Biochemist: What is the target?

Structural biologist: A protein from Elusimicrobiaceae containing a transcriptional coactivator p15 (PC4) C-terminal domain. The site spans strands, neighbouring loops and the tail of the chain.

Biochemist: The target sequence is: MSESSFTLLREIGILPLEENEEVLFSIDAYRGFRYVSIRRYLQTDGFSGATRDGITLTPEIARVLIPMIAALPDRESDVKLGDIGKFAKRPGICVVVGLAGFRGKVGLTFYQTQEGSRSRKGIWLPFSKIKEIKKLFQDTLTILEEQPEIEF

The starting design, a 90-residue helical minibinder, is: GETPADVMRRGAAIVKESRERAKTDPEVRKRYIRDLKQIIRELKERIRELRRALKKMGGEQEDLQDKAHFIIQYLKKNIKKLKRFVKEAQ

The predicted pose of the binder on its target:
């Protein structure tokens, strides 16, 4: 197996959005290491493709973040806007997770910072789908717990 | 070939099996030190391979670049741990 060209994809599930949009929750593998991938896909007549809207989480970040998401209220009226957490992905790169408005609706936002500045890399998931989102993240955590990361 | 994760697995098995025994058994200690030094060399080679792969990646492969950078940092951290284990056994 070439270490530079293979990604093992395991689908967790799909969050349907609008008629022609969905978000895929998956676990990727690269060089024997696993990552959580959350990415929006577009479906149009005869065409299906990944968009640039997405985020990748390390298993370490996911294990801390998923319980925090599970603890969110189920009702939008009980939601407090603002950041839930900020996680170092690697030097100079962080993932910020929070609750934010978009087009008049509240959602769960993931975005990446580079050298302290917000990049365009990220994804927004509508809070109206919070129960499905919690289930997809819980399914992800269950799979991650099947095989812990290797360390000394 | 072996992935970086496979090399980590072999190193973890050596530490688990031999770290405590190496404290009191000179023959186990000699093999332990030799084997850990070999793991360190192999992890360093995997880092070099990942750096070469990064140079070939285009800007559109940003997520793959992030994954490779994460592995490099993770391997460097664990090389430091292995070096401490070697010094401990010496």
């Amino acid at each position: 197996m070439s270490e530079s060209s293979f990604t093992l994809l395991r689908e967790i599930g799909i969050l349907p959005l609008e008629e022609n949009e969905e978000v895929l929750f998956s676990i990727d593998a690269y060089r024997g290491f696993r990552y959580v991938s959350i990415r929006r896909y577009l479906q149009t007549d005869g065409f299906s493709g990944a968009t640039r809207d997405g985020i990748t989480l390390t298993p370490e970040i996911a294990r801390v973040l998923i319980p925090m998401i599970a603890a969110l209220p189920d009702r939008e009226s009980d939601v407090k806007l603002g950041d839930i957490g900020k996680f170092a992905k690697r030097p100079g790169i962080c993932v910020v997770v929070g609750l934010a408005g978009f087009r008049g609706k509240v959602g769960l936002t993931f975005y990446q910072t580079q050298e302290g500045s917000r990049s365009r890399k990220g994804i927004w998931l509508p809070f109206s789908k919070i129960k499905e989102i919690k289930k997809l993240f819980q399914d992800t955590l269950t799979i991650l717990e099947e095989q812990p990361e290797i360390e000394f | 070939g072996e992935t970086p994760a496979d090399v980590m697995r072999r190193g973890a098995a050596i530490v688990k099996e031999s770290r405590e025994r190496a404290k009191t058994d000179p023959e186990v200690r000699k093999r332990y030190i030799r084997d850990l030094k070999q793991i360190i060399r192999e992890l360093k080679e995997r880092i070099r391979e990942l750096r070469r792969a990064l140079k070939k990646m285009g800007g559109e492969q940003e997520d793959l670049q992030d994954k490779a950078h994460f592995i490099i940092q993770y391997l460097k951290k664990n090389i430091k741990k292995l070096k401490r284990f070697v010094k401990e056994a010496q």

How do they meet?

Structural biologist: Mostly through the binder's third helix, which lies across the target's Tyr30, Phe33 and Tyr35, while its first helix touches the tail at Ile150 and Phe152. All the structures and binding effects here are computed, not measured.

Biochemist: Consider Asp66Glu, in the binder's third helix. Does it raise, lower or preserve binding?

Structural biologist: Lowers it, by prediction. Asp66 forms salt bridges with the target's Lys89, Arg90 and Lys121. Glutamate keeps the lysines and hydrogen-bonds to Gln112, but loses Arg90. The shorter acid probably fits this positive cluster better.

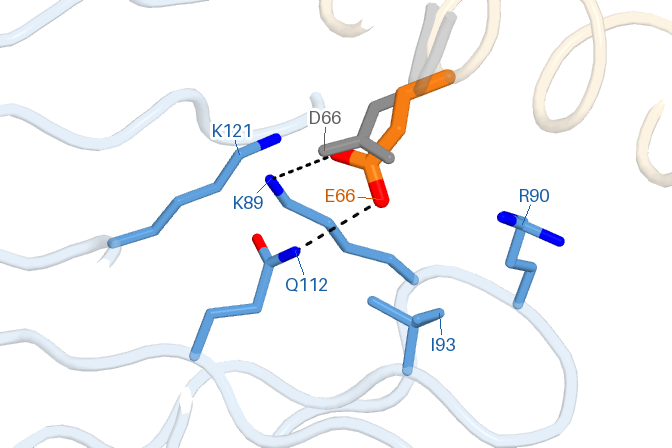
Asp66Glu near the target's Lys89, Arg90, Gln112 and Lys121, with the old side chain gray, the new one orange and target residues blue. Throughout, dashed lines are the polar contacts of just the one model drawn; the text goes by what most predictions agree on, which may be fewer bonds.

Biochemist: Where does Phe70Leu, one turn along, stand against the baseline, our best design so far?

Structural biologist: Level with it in predicted binding. Leucine keeps the ring's packing against the target's Tyr35 and Thr58 and adds Lys89 and Arg90, while the binder's Lys67 loses a backbone hydrogen bond to Tyr35. The changes may cancel, and Phe70 stays.

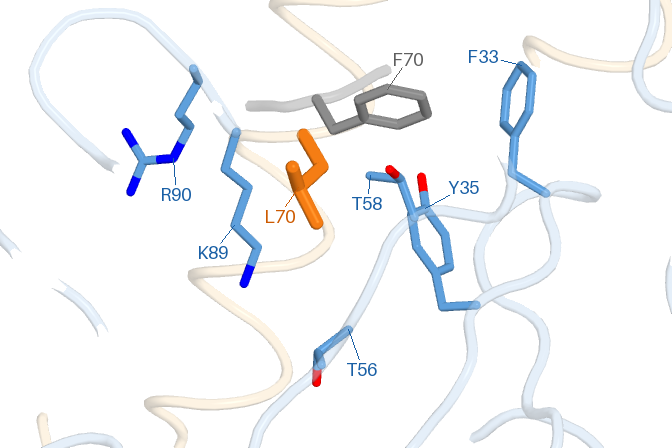
Phe70Leu with the target's Tyr35, Thr58, Lys89 and Arg90.

Biochemist: Is the Ile71Arg variant a weaker or stronger partner?

Structural biologist: Much weaker, the predictions say. Ile71, on the third helix, rests against the target's Tyr30, Arg31 and Phe33. Arginine keeps only Phe33 of those, turning to hydrogen-bond with Tyr35 and the Arg34 backbone and to pair with Glu149. Those bonds probably cannot repay the cost of burying a charge among aromatic rings.

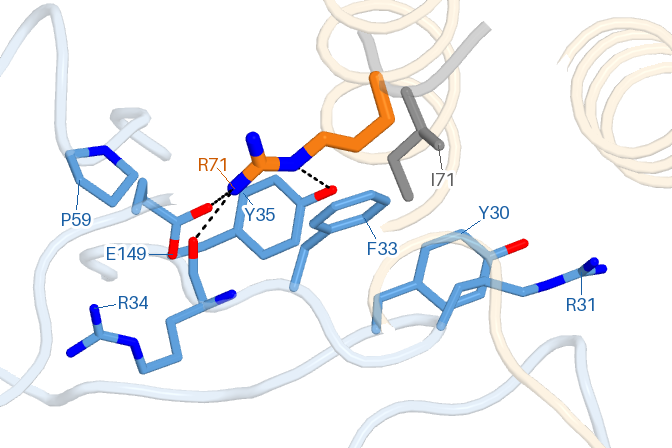
Ile71Arg amid the target's Tyr30, Arg31, Phe33, Arg34, Tyr35 and Glu149.

Biochemist: Does Leu75Tyr, further along that helix, strengthen or weaken the complex?

Structural biologist: Weakens it greatly in the model. Leu75 only grazes the target's Phe33, and tyrosine finds no lasting contact. Meanwhile the binder's Thr3 comes away from the target's Arg31, and its Ala5 from Gly32 and Phe33. The larger ring may disturb the packing between the binder's own helices.

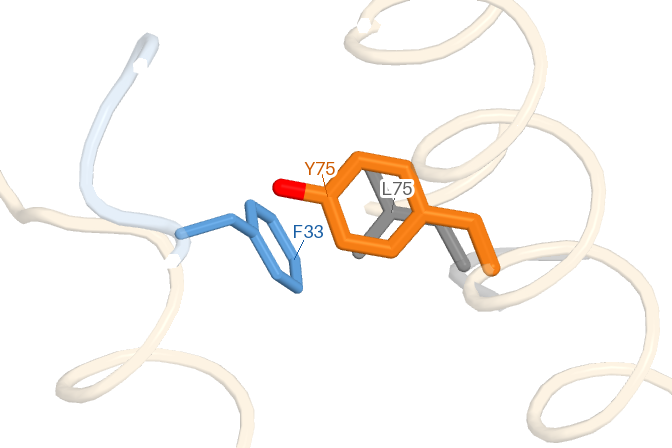
Leu75Tyr beside the target's Phe33.

Biochemist: Rate Glu2Asn, in the binder's opening loop: helps, hurts or neutral?

Structural biologist: Neutral, as predicted. Neither residue stays in touch with the target, so the charge seems to matter little. The baseline is unchanged.

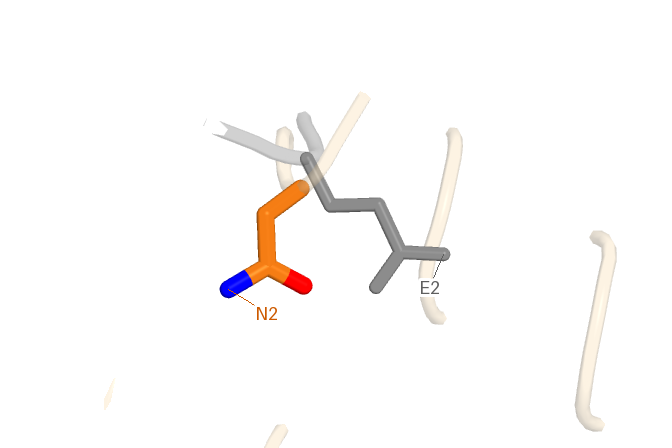
Glu2Asn, with no target residue near enough to draw.

Biochemist: Consider Ile71Val. What happens to binding?

Structural biologist: It is predicted to hold. Valine keeps the target's Phe33 but gives up Tyr30 and Arg31. The binder's Ala68 now meets Tyr30, and its Ala5 makes a backbone hydrogen bond with Arg31, perhaps compensating. A smaller nonpolar residue seems acceptable where arginine is not, though Ile71 stays.

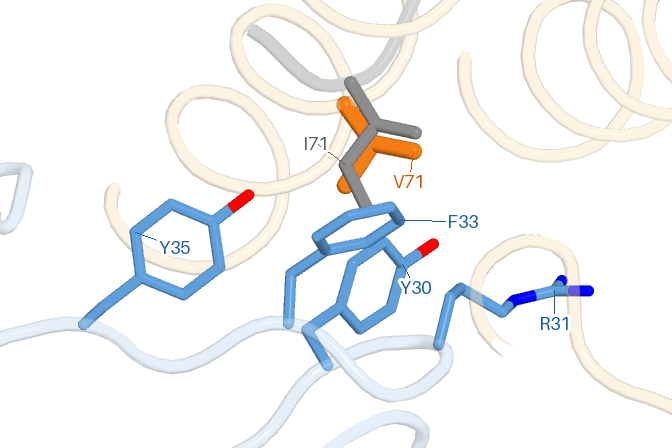
Ile71Val facing the target's Tyr30, Arg31 and Phe33.

Biochemist: Where does Tyr74Leu, also in the third helix, stand against the baseline?

Structural biologist: Behind it in computed binding. Tyr74 lies against the target's Phe33 and hydrogen-bonds to the Ile150 backbone. Leucine retains Phe33 but has no hydroxyl to offer, so it likely holds the target's tail less well.

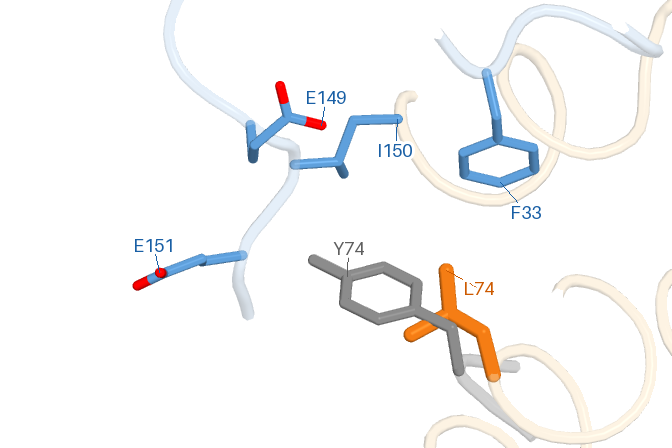
Tyr74Leu with the target's Phe33 and Ile150.

Biochemist: Is Thr3Phe, in the opening loop, a weaker or stronger partner?

Structural biologist: Far weaker, going by the prediction. Both residues touch the target's Arg31, and the binder's Asn78 even gains a hydrogen bond to the backbone of the target's Phe152. The contacts don't explain the drop, though the ring may be too bulky here.

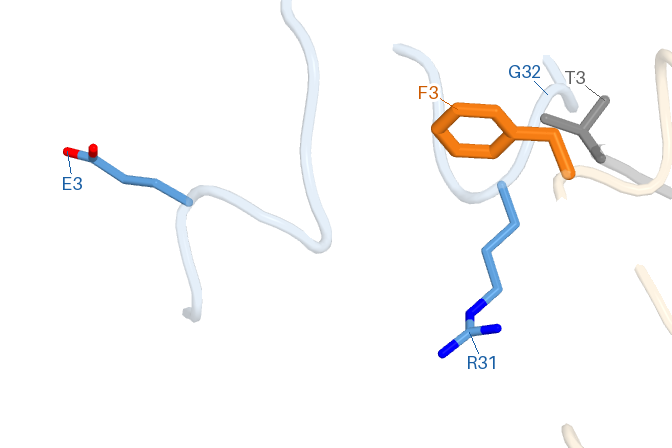
Thr3Phe near the target's Arg31 and Gly32.

Biochemist: Does Leu50Pro, in the second helix, strengthen or weaken the complex?

Structural biologist: It is expected to weaken it sharply. Leu50 leans on the target's Tyr30 and Arg31, and proline holds neither. Proline also lacks the amide hydrogen that a helix needs for its backbone bonding, so the fold may suffer too.

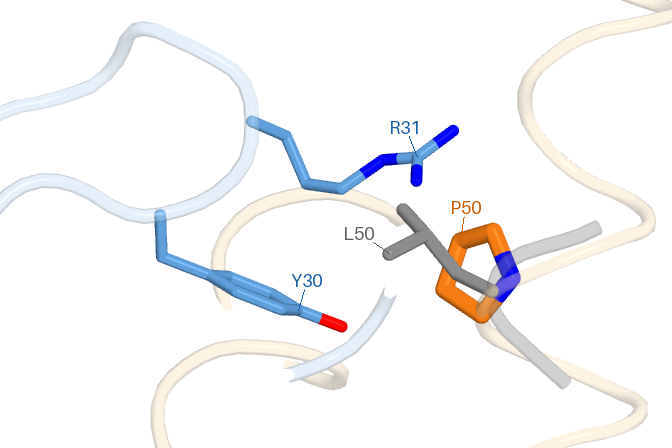
Leu50Pro opposite the target's Tyr30 and Arg31.

Biochemist: Rate Met8Val, in the first helix: helps, hurts or neutral?

Structural biologist: Hurts predicted binding. Methionine's long, flexible chain touches both Ile150 and Phe152 in the target's tail. Valine reaches only Phe152, which suggests that length matters on this hydrophobic patch.

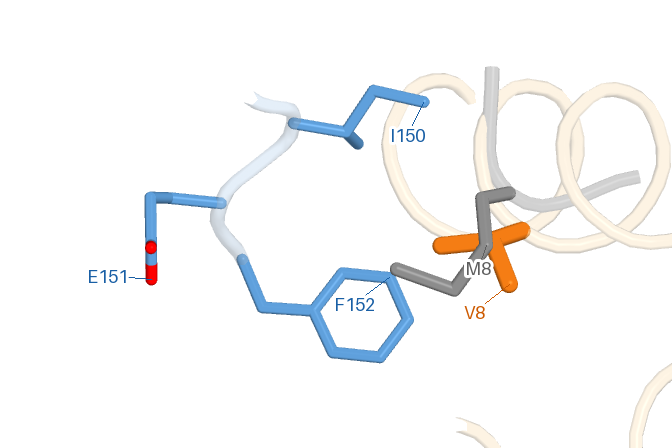
Met8Val beside the target's Ile150 and Phe152.

Biochemist: Consider Phe70Tyr. Does it raise, lower or preserve binding?

Structural biologist: Raises it, in the model. The ring still sits against the target's Tyr35 and Thr58, and the added hydroxyl hydrogen-bonds to Glu60. A polar tip, which phenylalanine and leucine both lack, seems to suit this spot. Tyr70 enters the baseline.

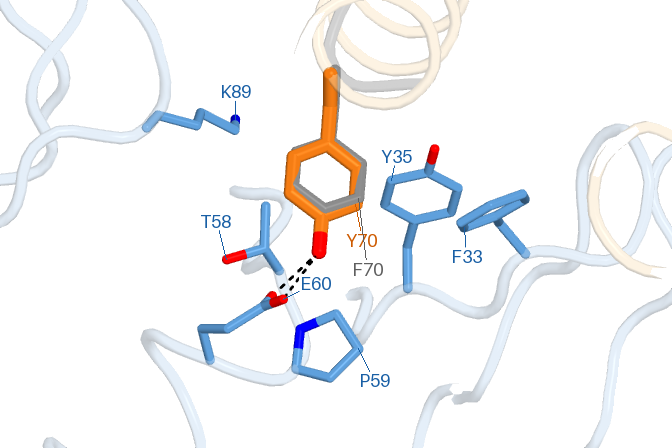
Phe70Tyr with the target's Tyr35, Thr58 and Glu60.

Biochemist: Where does Thr3Val stand against that new baseline?

Structural biologist: Level, as computed. Valine is nearly the same shape as threonine and touches the target's Arg31 just as it does. Given the phenylalanine result, size appears to matter more than the hydroxyl. Thr3 remains.

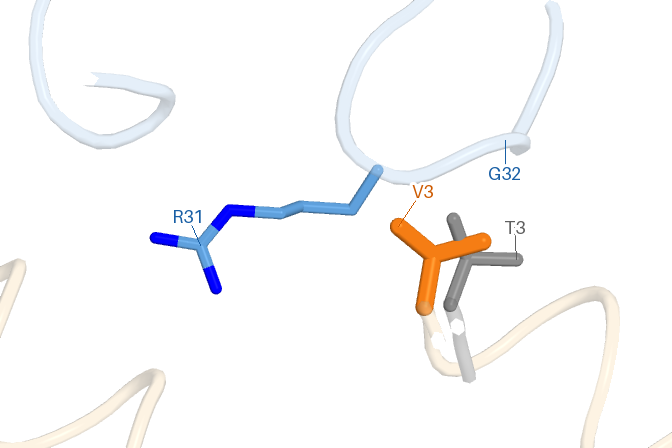
Thr3Val next to the target's Arg31 and Gly32.

Biochemist: Is Glu27Ala, in the second helix, a weaker or stronger partner?

Structural biologist: Apparently neither, by prediction. Both side chains lie away from the target. The binder's Leu64 picks up the target's Phe6, without evident benefit, and the swap is not kept.

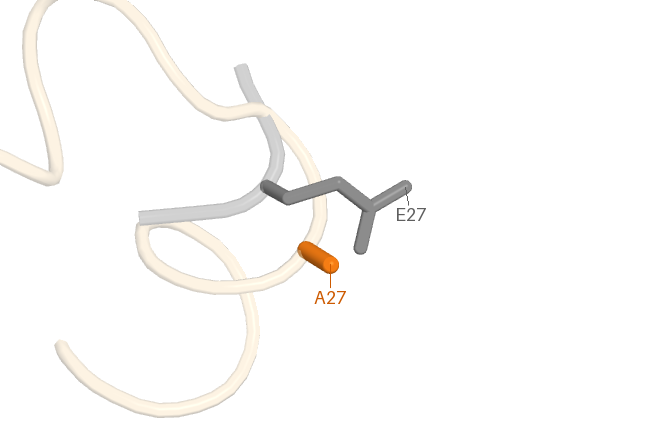
Glu27Ala, with no target residue within drawing range.

Biochemist: Does Tyr70Gln strengthen or weaken the complex?

Structural biologist: Neither, in the predictions. Glutamine loses the target's Glu60, but still packs against Tyr35 and Thr58 and hydrogen-bonds to Tyr35. Some polar contacts lapse elsewhere, including the salt bridge from the binder's Lys81 to the target's Glu151. So neither the ring nor the Glu60 bond looks essential, perhaps because another polar group can stand in. Tyr70 stays.

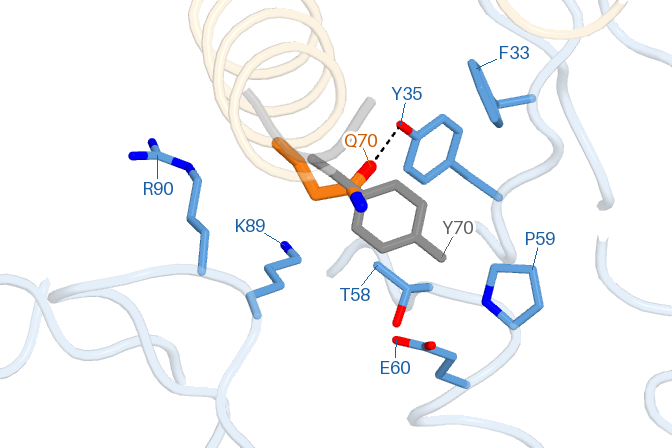
Tyr70Gln among the target's Tyr35, Thr58 and Glu60.

Biochemist: Rate Gln73Trp, in the third helix: helps, hurts or neutral?

Structural biologist: Helps, the model says. Gln73 touches only the target's Pro91, whereas tryptophan covers Arg90 as well. A broad aromatic face suits both proline and arginine, which plausibly explains the gain. The binder's Tyr70 also reaches the target's Lys89, and its Lys81 trades Glu151 for the Phe152 backbone. Trp73 joins the baseline.

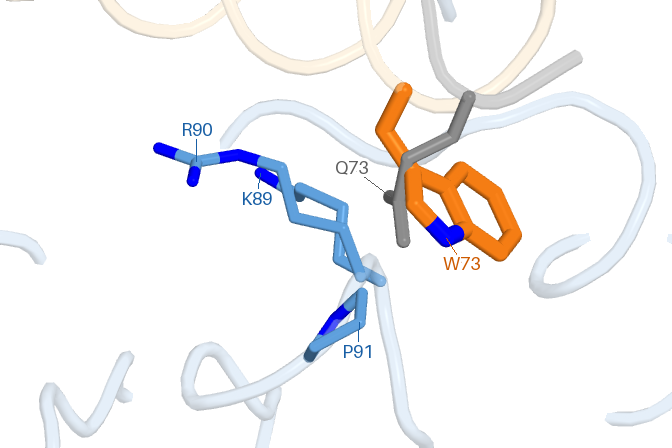
Gln73Trp alongside the target's Lys89, Arg90 and Pro91.

Biochemist: Consider Glu62Leu, near the start of that helix. What happens to binding?

Structural biologist: Predicted binding is preserved. Glu62 rests against the target's Lys121 without a salt bridge, and with leucine the contact becomes a backbone hydrogen bond. The charge seems dispensable, but the swap is not carried forward.

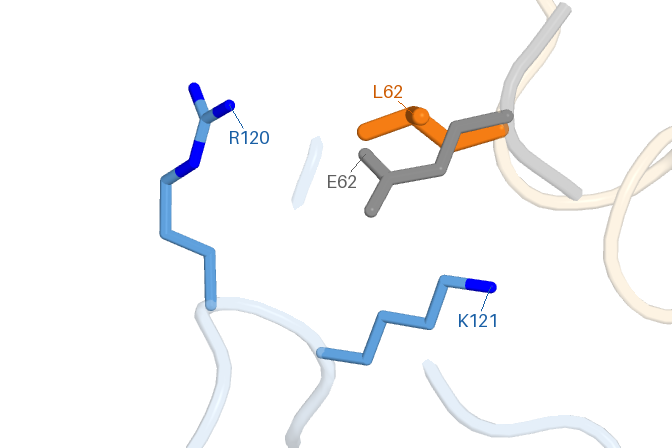
Glu62Leu near the target's Arg120 and Lys121.

Biochemist: Which design is best overall?

Structural biologist: The one carrying Phe70Tyr and Gln73Trp. It is predicted to bind far better than the start, with a confidently modelled interface.

Its sequence is: GETPADVMRRGAAIVKESRERAKTDPEVRKRYIRDLKQIIRELKERIRELRRALKKMGGEQEDLQDKAHYIIWYLKKNIKKLKRFVKEAQ

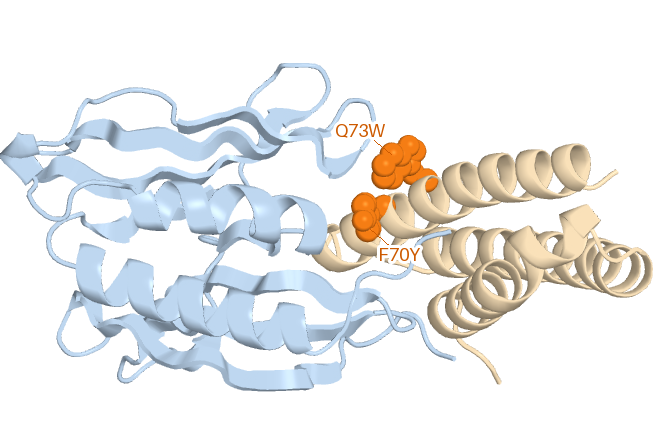
The whole final complex, with the target pale blue, the binder pale orange and the changed side chains, Tyr70 and Trp73, as orange spheres.

Biochemist: So what does this target want from a binder?

Structural biologist: The predictions favor a third helix that carries most of the interface. At binder position 66, they prefer aspartate, facing the target's Lys89 and Arg90. Position 70 does best with a polar-tipped residue, tyrosine or glutamine, against Tyr35 and Thr58. Position 71 suits isoleucine or valine on Phe33, position 73 tryptophan over Arg90 and Pro91, and position 74 tyrosine bonded to the Ile150 backbone. The binder's Asp63 and Lys67 also make salt bridges, though no round tests them.

Beyond that helix, the predictions favor methionine's reach at binder position 8, against the target's tail, and leucine at 50, against Arg31. Binder positions 2, 27 and 62 tolerate the swaps tried. What to avoid, on this computed evidence, is arginine at 71, a bulky ring at 3 or 75, proline at 50, a longer acid at 66, and shorter side chains at 8 or 74.